User: The target is a virulence-associated protein from Nannocystis.

Target sequence: MSTIISRDIVAHDLRSALHGKLDPAKLDEACRKICATSTSYSANGSVASFIFYLQFQVNITTSGGKSFNGKAGGASTPGGGALYGDVYTDNLDLLYRATHSFQFTGTPVYFSLVFFDGSSNVLGTFQSGAVSIVSGIGGGTGSWS

Starting minibinder: DLFDRFHREYLEPREREYDRMFRRFVAALKRGDIEEAKRFQRRFEEEGFKVKKAFEDFARRNQ

A model of the two together, with the target as the first chain:
């Protein structure tokens, strides 16, 4: 049973990171979807940080699950580690098909990726508690395969 | 802008090597090779500080 990080905290941090960068109406809808989504899929992942350049992998571990690979810019502590958590999405096939970009947040308490399509609509999130390996914020591009 | 130029000039040429390092790190984690995973963690830290210094130098040369 994964420790549930409040989606309100994830949404709050997303709003802080993207204020002035994303259309306010889209950001409001993104935050609403993050808080409302209840369907989850067990997942793990990996992160590496070169301070201003980061790489991520997220694996959905259910049968037939796909892997996300992404690269980001941002500002974070250097290092790397494993991530354990869940992917939250209302439509897994759409998440796999349409993911184009993402925003990450890492703190001592949680690690989160928020996945977007090419029009900056939220498709889902990966949320990991427990291990603080990389602390920072940023965004980039990636896809599921 | 300044960071976009740094990314193009410094980071893009190094992305293939960073990708290779990450793939090896992920493989080490998946097989439970703790010592190799720790070696890559140190390499990420070392390379990260080189990137930070390179950006500071780049910024100084451009202002």
């Amino acid at each position: 049973m994964s420790t549930i990080i409040s989606r309100d905290i994830v949404a709050h941090d997303l709003r802080s990171a993207l204020h002035g960068k994303l259309d306010p109406a889209k950001l409001d809808e993104a935050c609403r979807k993050i808080c409302a989504t209840s369907t989850s899929y067990s997942a793990n992942g990996s992160v590496a940080s070169f301070i201003f350049y980061l790489q991520f992998q997220v694996n959905i571990t259910t049968s037939g699950g796909k892997s996300f690979n992404g690269k980001a810019g941002g500002a974070s502590t250097p290092g790397g580690g494993a991530l354990y958590g869940d992917v939250y999405t209302d439509n897994l096939d759409l998440l796999y098909r349409a993911t184009h970009s993402f925003q990450f947040t890492g703190t001592p308490v949680y690690f989160s990726l928020v996945f977007f399509d090419g029009s900056s609509n939220v498709l889902g999130t990966f949320q990991s508690g427990a291990v603080s390996i990389v602390s920072g914020i940023g965004g980039g591009t990636g896809s599921w395969s | 802008d300044l960071f976009d130029r740094f990314h193009r000039e410094y980071l893009e040429p190094r992305e293939r090597e960073y990708d290779r390092m990450f793939r090896r790190f992920v493989a080490a984690l998946k097989r439970g090779d703790i010592e190799e995973a720790k070696r890559f963690q140190r390499r990420f830290e070392e390379e990260g500080f080189k990137v930070k210094k390179a950006f500071e130098d780049f910024a100084r040369r451009n202002q």

Model: All structures and binding outcomes here are computed predictions, and none has been measured.

User: How would tyrosine in place of the binder's Phe25 change its engagement with the target?

Model: It weakens predicted engagement, so the starting design remains the incumbent. Phe25 lies against target Gly80 and Gly81, whereas the variant cannot be placed reliably. The added hydroxyl may fit poorly against that bare backbone.

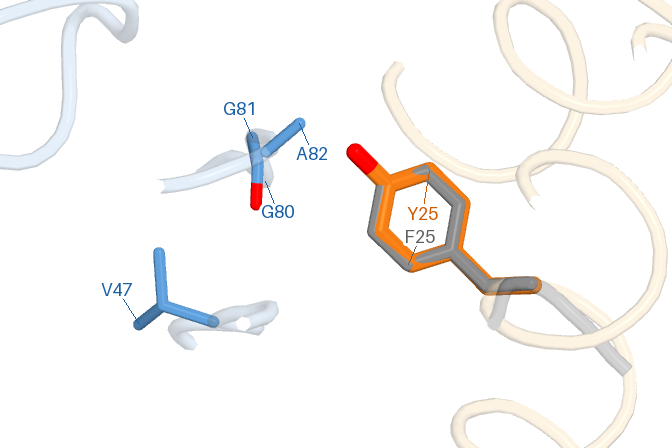
Tyrosine (orange) in place of Phe25 (gray), with target Val47, Gly80, Gly81 and Ala82 (blue). Dashes in these pictures mark polar contacts in a single prediction; only those that persist from model to model count as bonds in the text.

User: Up, down or flat: how does valine in place of Phe49 affect binding?

Model: Flat, as modelled, and the incumbent stays. Valine loses the ring's contacts with target Ile51 and Pro78, and binder Lys52 and Glu45 lose theirs with the same pair. That packing seems dispensable in this design.

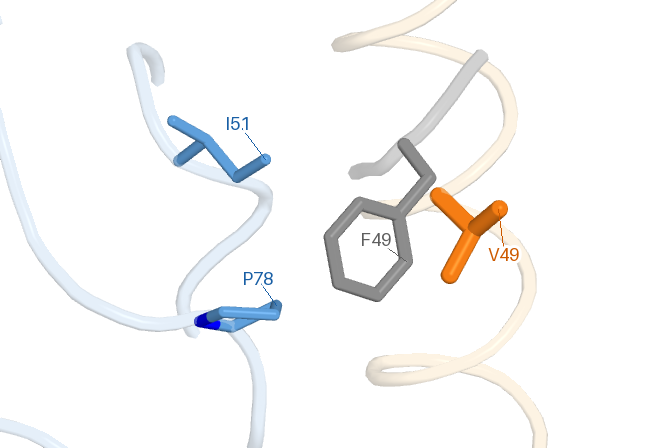
Valine in place of Phe49, with target Ile51 and Pro78.

User: Does aspartate in place of Glu15 make the association less stable?

Model: No, it is predicted to become more stable, and Asp15 is kept. Glutamate rests against target Tyr53, while aspartate hydrogen-bonds to it. The shorter side chain may position its carboxylate better.

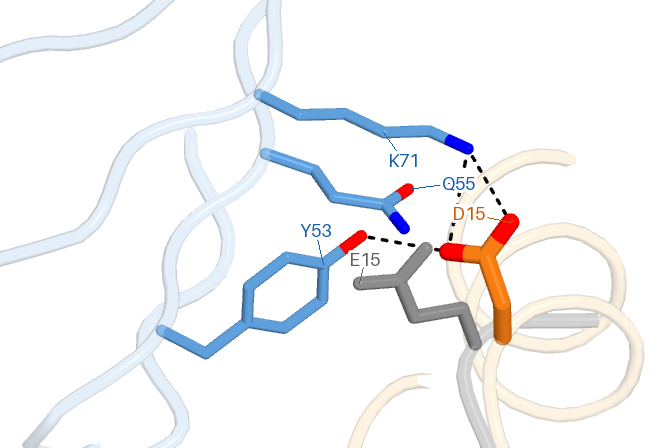
Aspartate in place of Glu15, with target Tyr53, Gln55 and Lys71.

User: Would valine in place of Gln41 be an affinity-maturing mutation?

Model: Yes, predicted affinity rises greatly, and Val41 joins the incumbent. A hydrogen bond to the backbone of target Gly80 gives way to packing against Gly79 and Gly80. Glycines leave an open surface, which a compact nonpolar group can probably cover without the cost of stripping water from an amide.

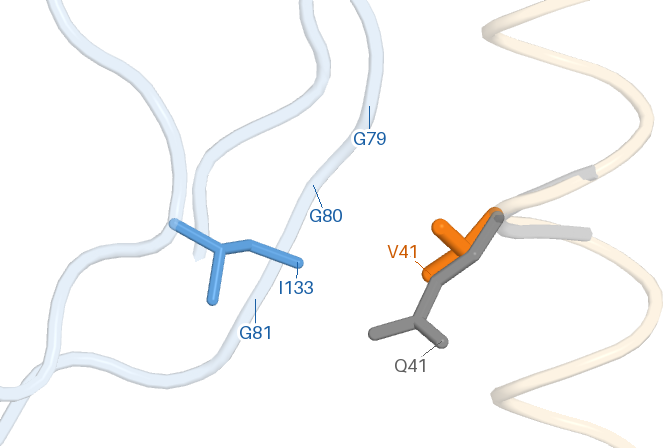
Valine in place of Gln41, with target Gly79, Gly80, Gly81 and Ile133.

User: How's binding affected by tryptophan in place of Tyr18?

Model: Negatively, by prediction, so the incumbent stands. Both rings meet target Phe50 and Tyr53, but binder Leu11 loses touch with Tyr53 and binder Met21 with Phe50. The larger ring may sit less comfortably among these particular neighbours.

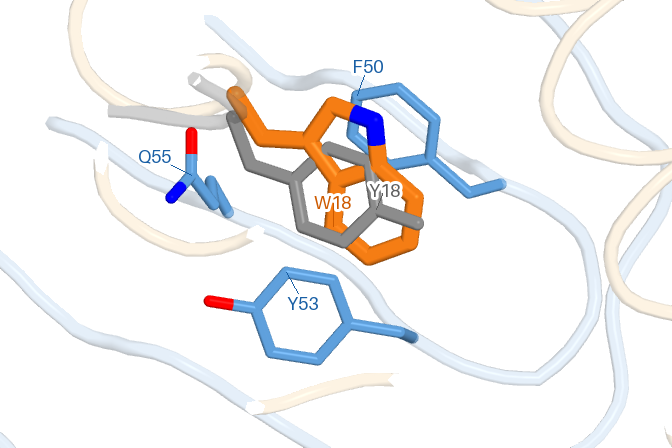
Tryptophan in place of Tyr18, with target Phe50, Tyr53 and Gln55.

User: Rate tryptophan in place of Phe44, plus leucine in place of Glu47, as positive, negative or null for affinity.

Model: Strongly negative, the prediction says, and neither is kept. Phe44 nestles against target Ala48, Phe50 and Gly79, with Glu47 also on Phe50. The variant has no dependable bound arrangement, and either mutation could be responsible.

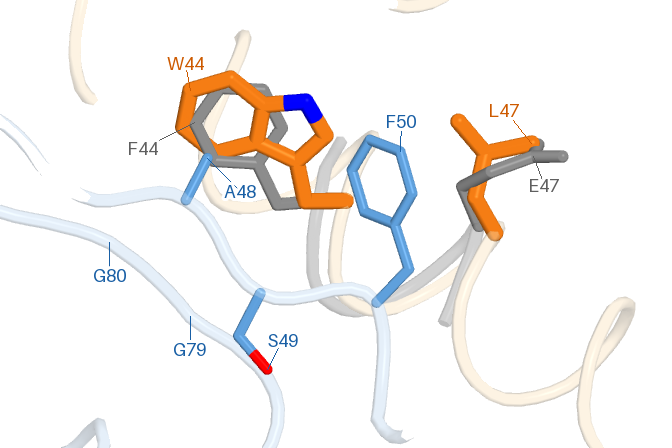
Tryptophan and leucine in place of Phe44 and Glu47, with target Ala48, Phe50 and Gly79.

User: How would serine in place of Asp1 and tryptophan in place of Phe49 change engagement?

Model: They strengthen predicted engagement, and both carry forward. Neither residue at position 1 holds a contact with the target, while Trp49 keeps the packing on target Ile51 and Pro78. Its broader ring may cover them better, though its effect is not isolated.

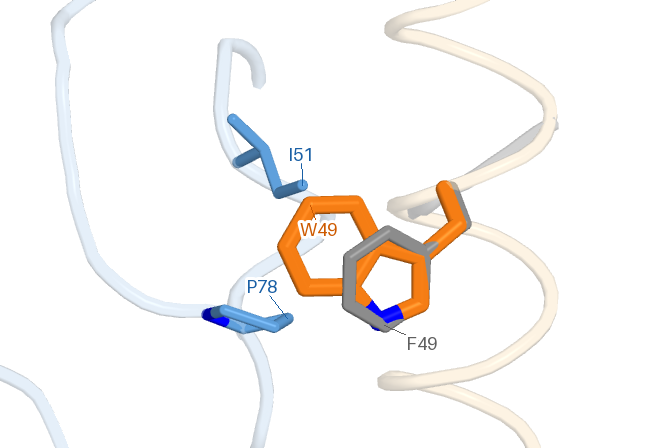
Tryptophan in place of Phe49, with target Ile51 and Pro78.

User: Up, down or flat for histidine in place of Phe22 and serine in place of Phe25?

Model: Sharply down in the modelling, so both phenylalanines stay. Phe22 spans target Ser46 to Ala48 and Gln55 to Gln57, and Phe25 covers Gly81. No convincing complex emerges, plausibly because smaller, more polar side chains cover these strands poorly.

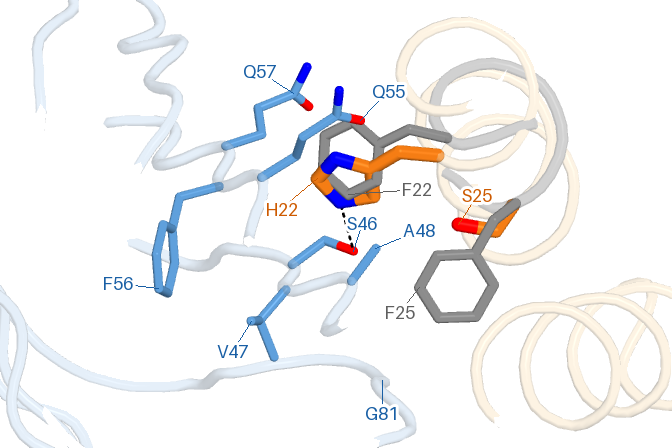
Histidine and serine in place of Phe22 and Phe25, with target Ser46 to Ala48, Gln55 to Gln57 and Gly81.

User: Do tyrosine, asparagine, tryptophan and leucine in place of Phe3, Asp15, Phe25 and Phe55, respectively, make the association less stable?

Model: Yes, predicted stability falls steeply, and all are dropped. In the incumbent, Phe3 and Phe55 meet target Phe52, Phe25 meets Gly81, and Asp15 grazes Tyr53 and Lys71. The variant's placement is too uncertain to reveal which mutation hurts.

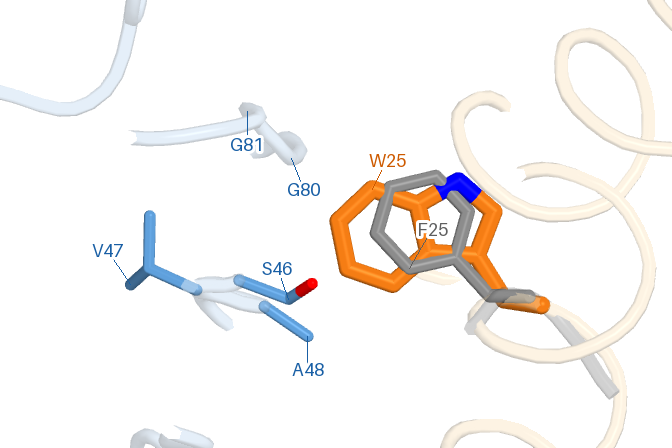
Tryptophan in place of Phe25, with target Ser46 to Ala48, Gly80 and Gly81.

User: Would glycine, glutamine, aspartate and glutamate in place of Leu11, Phe44, Glu47 and Trp49 mature affinity?

Model: No, they severely erode predicted affinity, and the incumbent holds. The old residues touch target Tyr53, Ala48, Phe50, Gly79, Ile51 and Pro78, while the variant finds no reliable fit. Polar groups probably suit this largely nonpolar surface badly, and glycine may loosen the binder's helix.

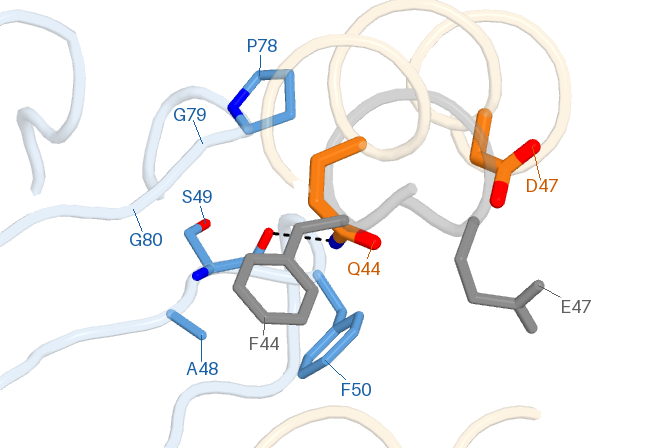
Glutamine and aspartate in place of Phe44 and Glu47, with target Ala48 to Phe50 and Pro78 to Gly80.

User: How's binding affected by alanine, tryptophan, isoleucine and arginine in place of Phe22, Phe44, Val51 and Lys52?

Model: Very negatively, as computed, and none is kept. The new contacts are uncertain. Alanine removes the ring spanning the target's strands, and tryptophan may crowd target Ala48 and Gly79. Changing Val51, which brushes target Phe50, or Lys52, which leans on Ile51 and Phe52, could also matter.

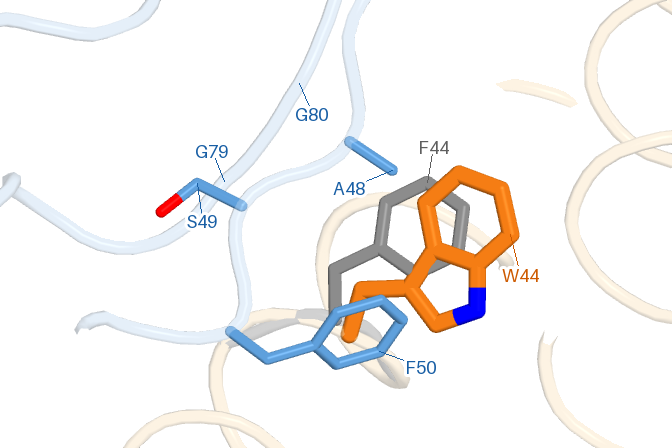
Tryptophan in place of Phe44, overlaid on the incumbent's pose, with target Ala48, Phe50 and Gly79.

User: Rate tyrosine in place of Phe55 as positive, negative or null.

Model: Null for predicted affinity, so Phe55 stays. Either ring rests on target Phe52, and the hydroxyl appears to add little.

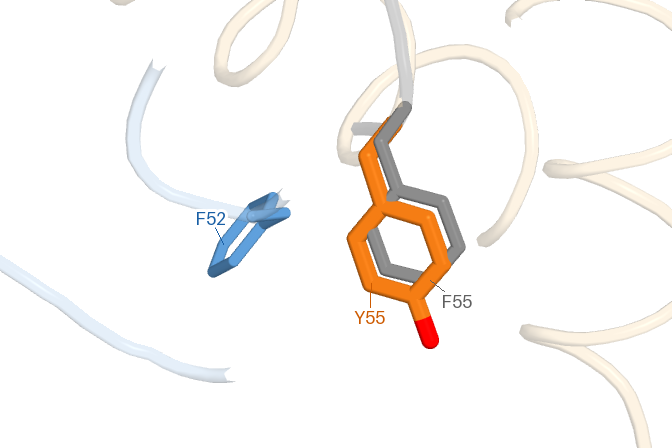
Tyrosine in place of Phe55, with target Phe52.

User: How would methionine, proline, tryptophan and aspartate in place of Asp15, Arg16, Tyr18 and Glu47 change engagement?

Model: They strengthen modelled engagement, making this variant the incumbent. Met15 packs against target Tyr53, which Asp15 only skimmed, and position 16 still has no lasting target contact. Trp18 keeps target Phe50 and Tyr53 and adds a backbone hydrogen bond to Gln55, while Asp47 stays on Phe50. Binder Asp19 switches its hydrogen bond from Gln55 to Tyr53.

Binder Leu11 and Met21 lose their contacts, just as with Trp18 alone, so those losses cannot by themselves explain that earlier setback. Context seems to matter, and no single mutation earns the credit.

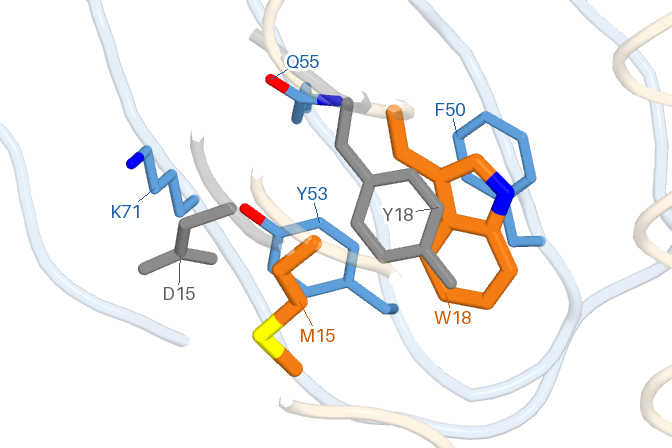
Tryptophan and methionine in place of Tyr18 and Asp15, with target Phe50, Tyr53, Gln55 and Lys71.

User: Up, down or flat for glutamine in place of Glu45?

Model: Far down, by prediction, so Glu45 stays. Both residues only graze target Pro78 and Gly79, although binder Trp49 loses target Ile51. The negative charge may matter, but the contacts don't explain so large a drop.

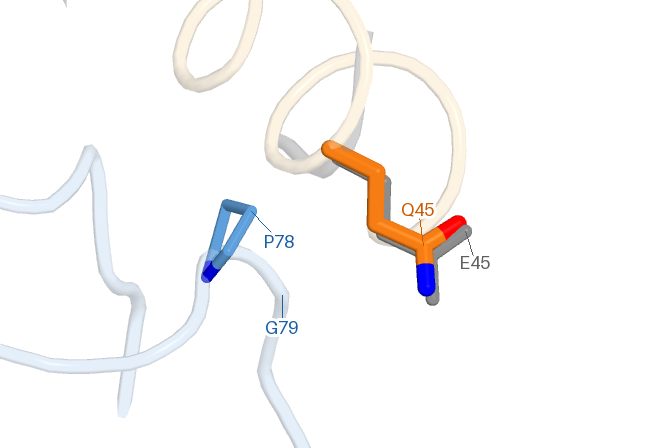
Glutamine in place of Glu45, with target Pro78 and Gly79.

User: Do leucine in place of Phe22 and asparagine in place of Phe55 make the association less stable?

Model: Yes, much less stable as modelled, and both are discarded. Of Phe22's broad patch, leucine reaches only target Gln55, while Asn55 still touches target Phe52. Binder Trp18 and Lys30 also lose their hydrogen bonds to target Gln55 and Gln57. Reduced strand coverage is a plausible cause, though asparagine may contribute.

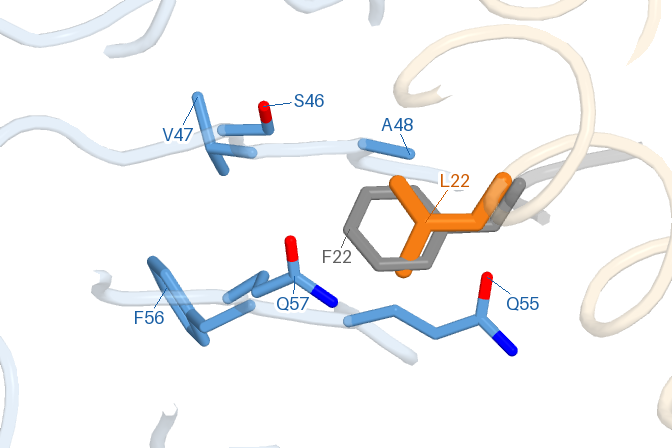
Leucine in place of Phe22, with target Ser46 to Ala48 and Gln55 to Gln57.

User: Would arginine, leucine, lysine and alanine in place of Lys30, Phe44, Glu45 and Gly48 mature affinity?

Model: No, predicted affinity drops heavily, leaving the incumbent unchanged. No trustworthy complex emerges. The mutations alter the partner of target Gln57, remove a ring from target Phe50, reverse a charge near Pro78, and add a methyl where binder Gly48 skims Phe50, Ile51 and Pro78. Any could contribute.

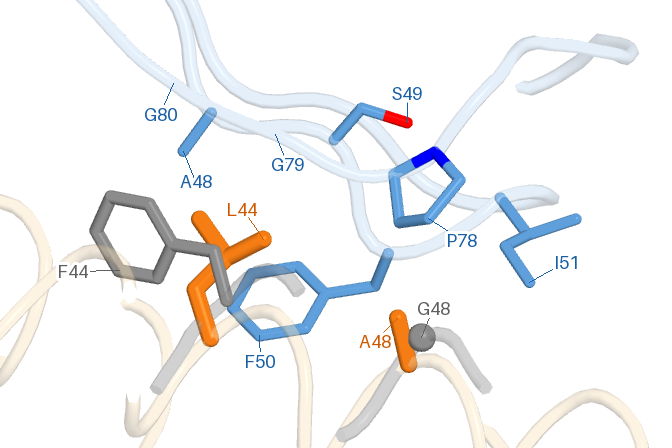
Leucine and alanine in place of Phe44 and Gly48, with target Ala48 to Ile51 and Pro78 to Gly80.

User: How's binding affected by methionine in place of Phe44?

Model: Negatively, in the prediction, so Phe44 stays. Methionine still reaches target Ala48, Phe50 and Gly79, and binder Met21 regains Phe50, but binder Val41 and Trp49 lose target Gly80 and Ile51, respectively. A rigid phenyl ring may support the surrounding packing better than a flexible chain.

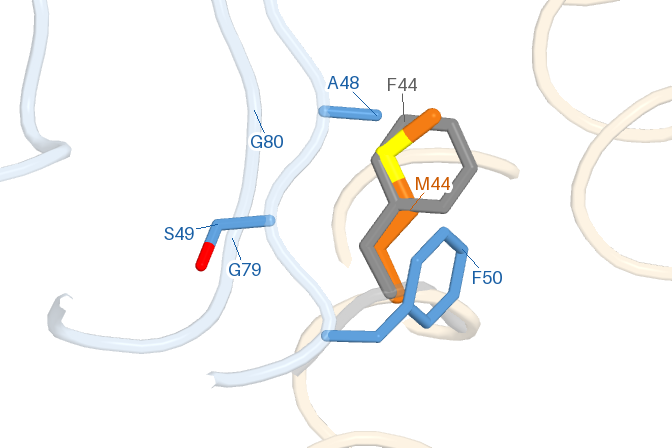
Methionine in place of Phe44, with target Ala48, Phe50, Gly79 and Gly80.

User: Which design is best overall?

Model: The incumbent with Ser1, Met15, Pro16, Trp18, Val41, Asp47 and Trp49, which is predicted to bind far better than the starting design.

Its sequence: SLFDRFHREYLEPRMPEWDRMFRRFVAALKRGDIEEAKRFVRRFEEDGWKVKKAFEDFARRNQ

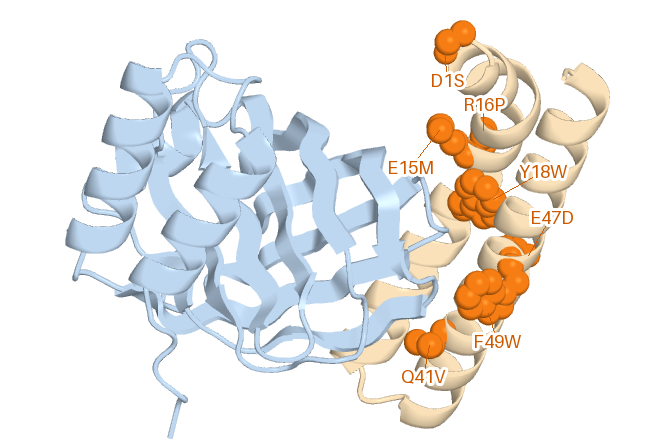
The final complex, with the target pale blue, the binder pale orange and side chains that differ from the start as orange spheres.

User: What does this target want from a binder?

Model: The predictions favor nonpolar coverage of its strands and loops. Binder Phe22 spans the strands around target Val47 and Phe56, and binder Phe44 sits on target Ala48, Phe50 and Gly79. The target's glycine stretch suits phenylalanine at binder position 25 and compact valine at 41, the largest gain from a single mutation.

Around that core, they favor aromatic rings at binder positions 3 and 55 for target Phe52, at 18 for Phe50 and Tyr53, and at 49 for Ile51 and Pro78. Tyrosine is tolerated at 55, as is valine at 49 in the starting design. Met15, Trp18 and Trp49 show gains only within combinations.

The predictions argue against neutralizing Glu45, adding a hydroxyl to Phe25, or replacing Phe22 or Phe44. Every variant altering either of those last two rings fares worse, though only methionine at 44 is tested alone.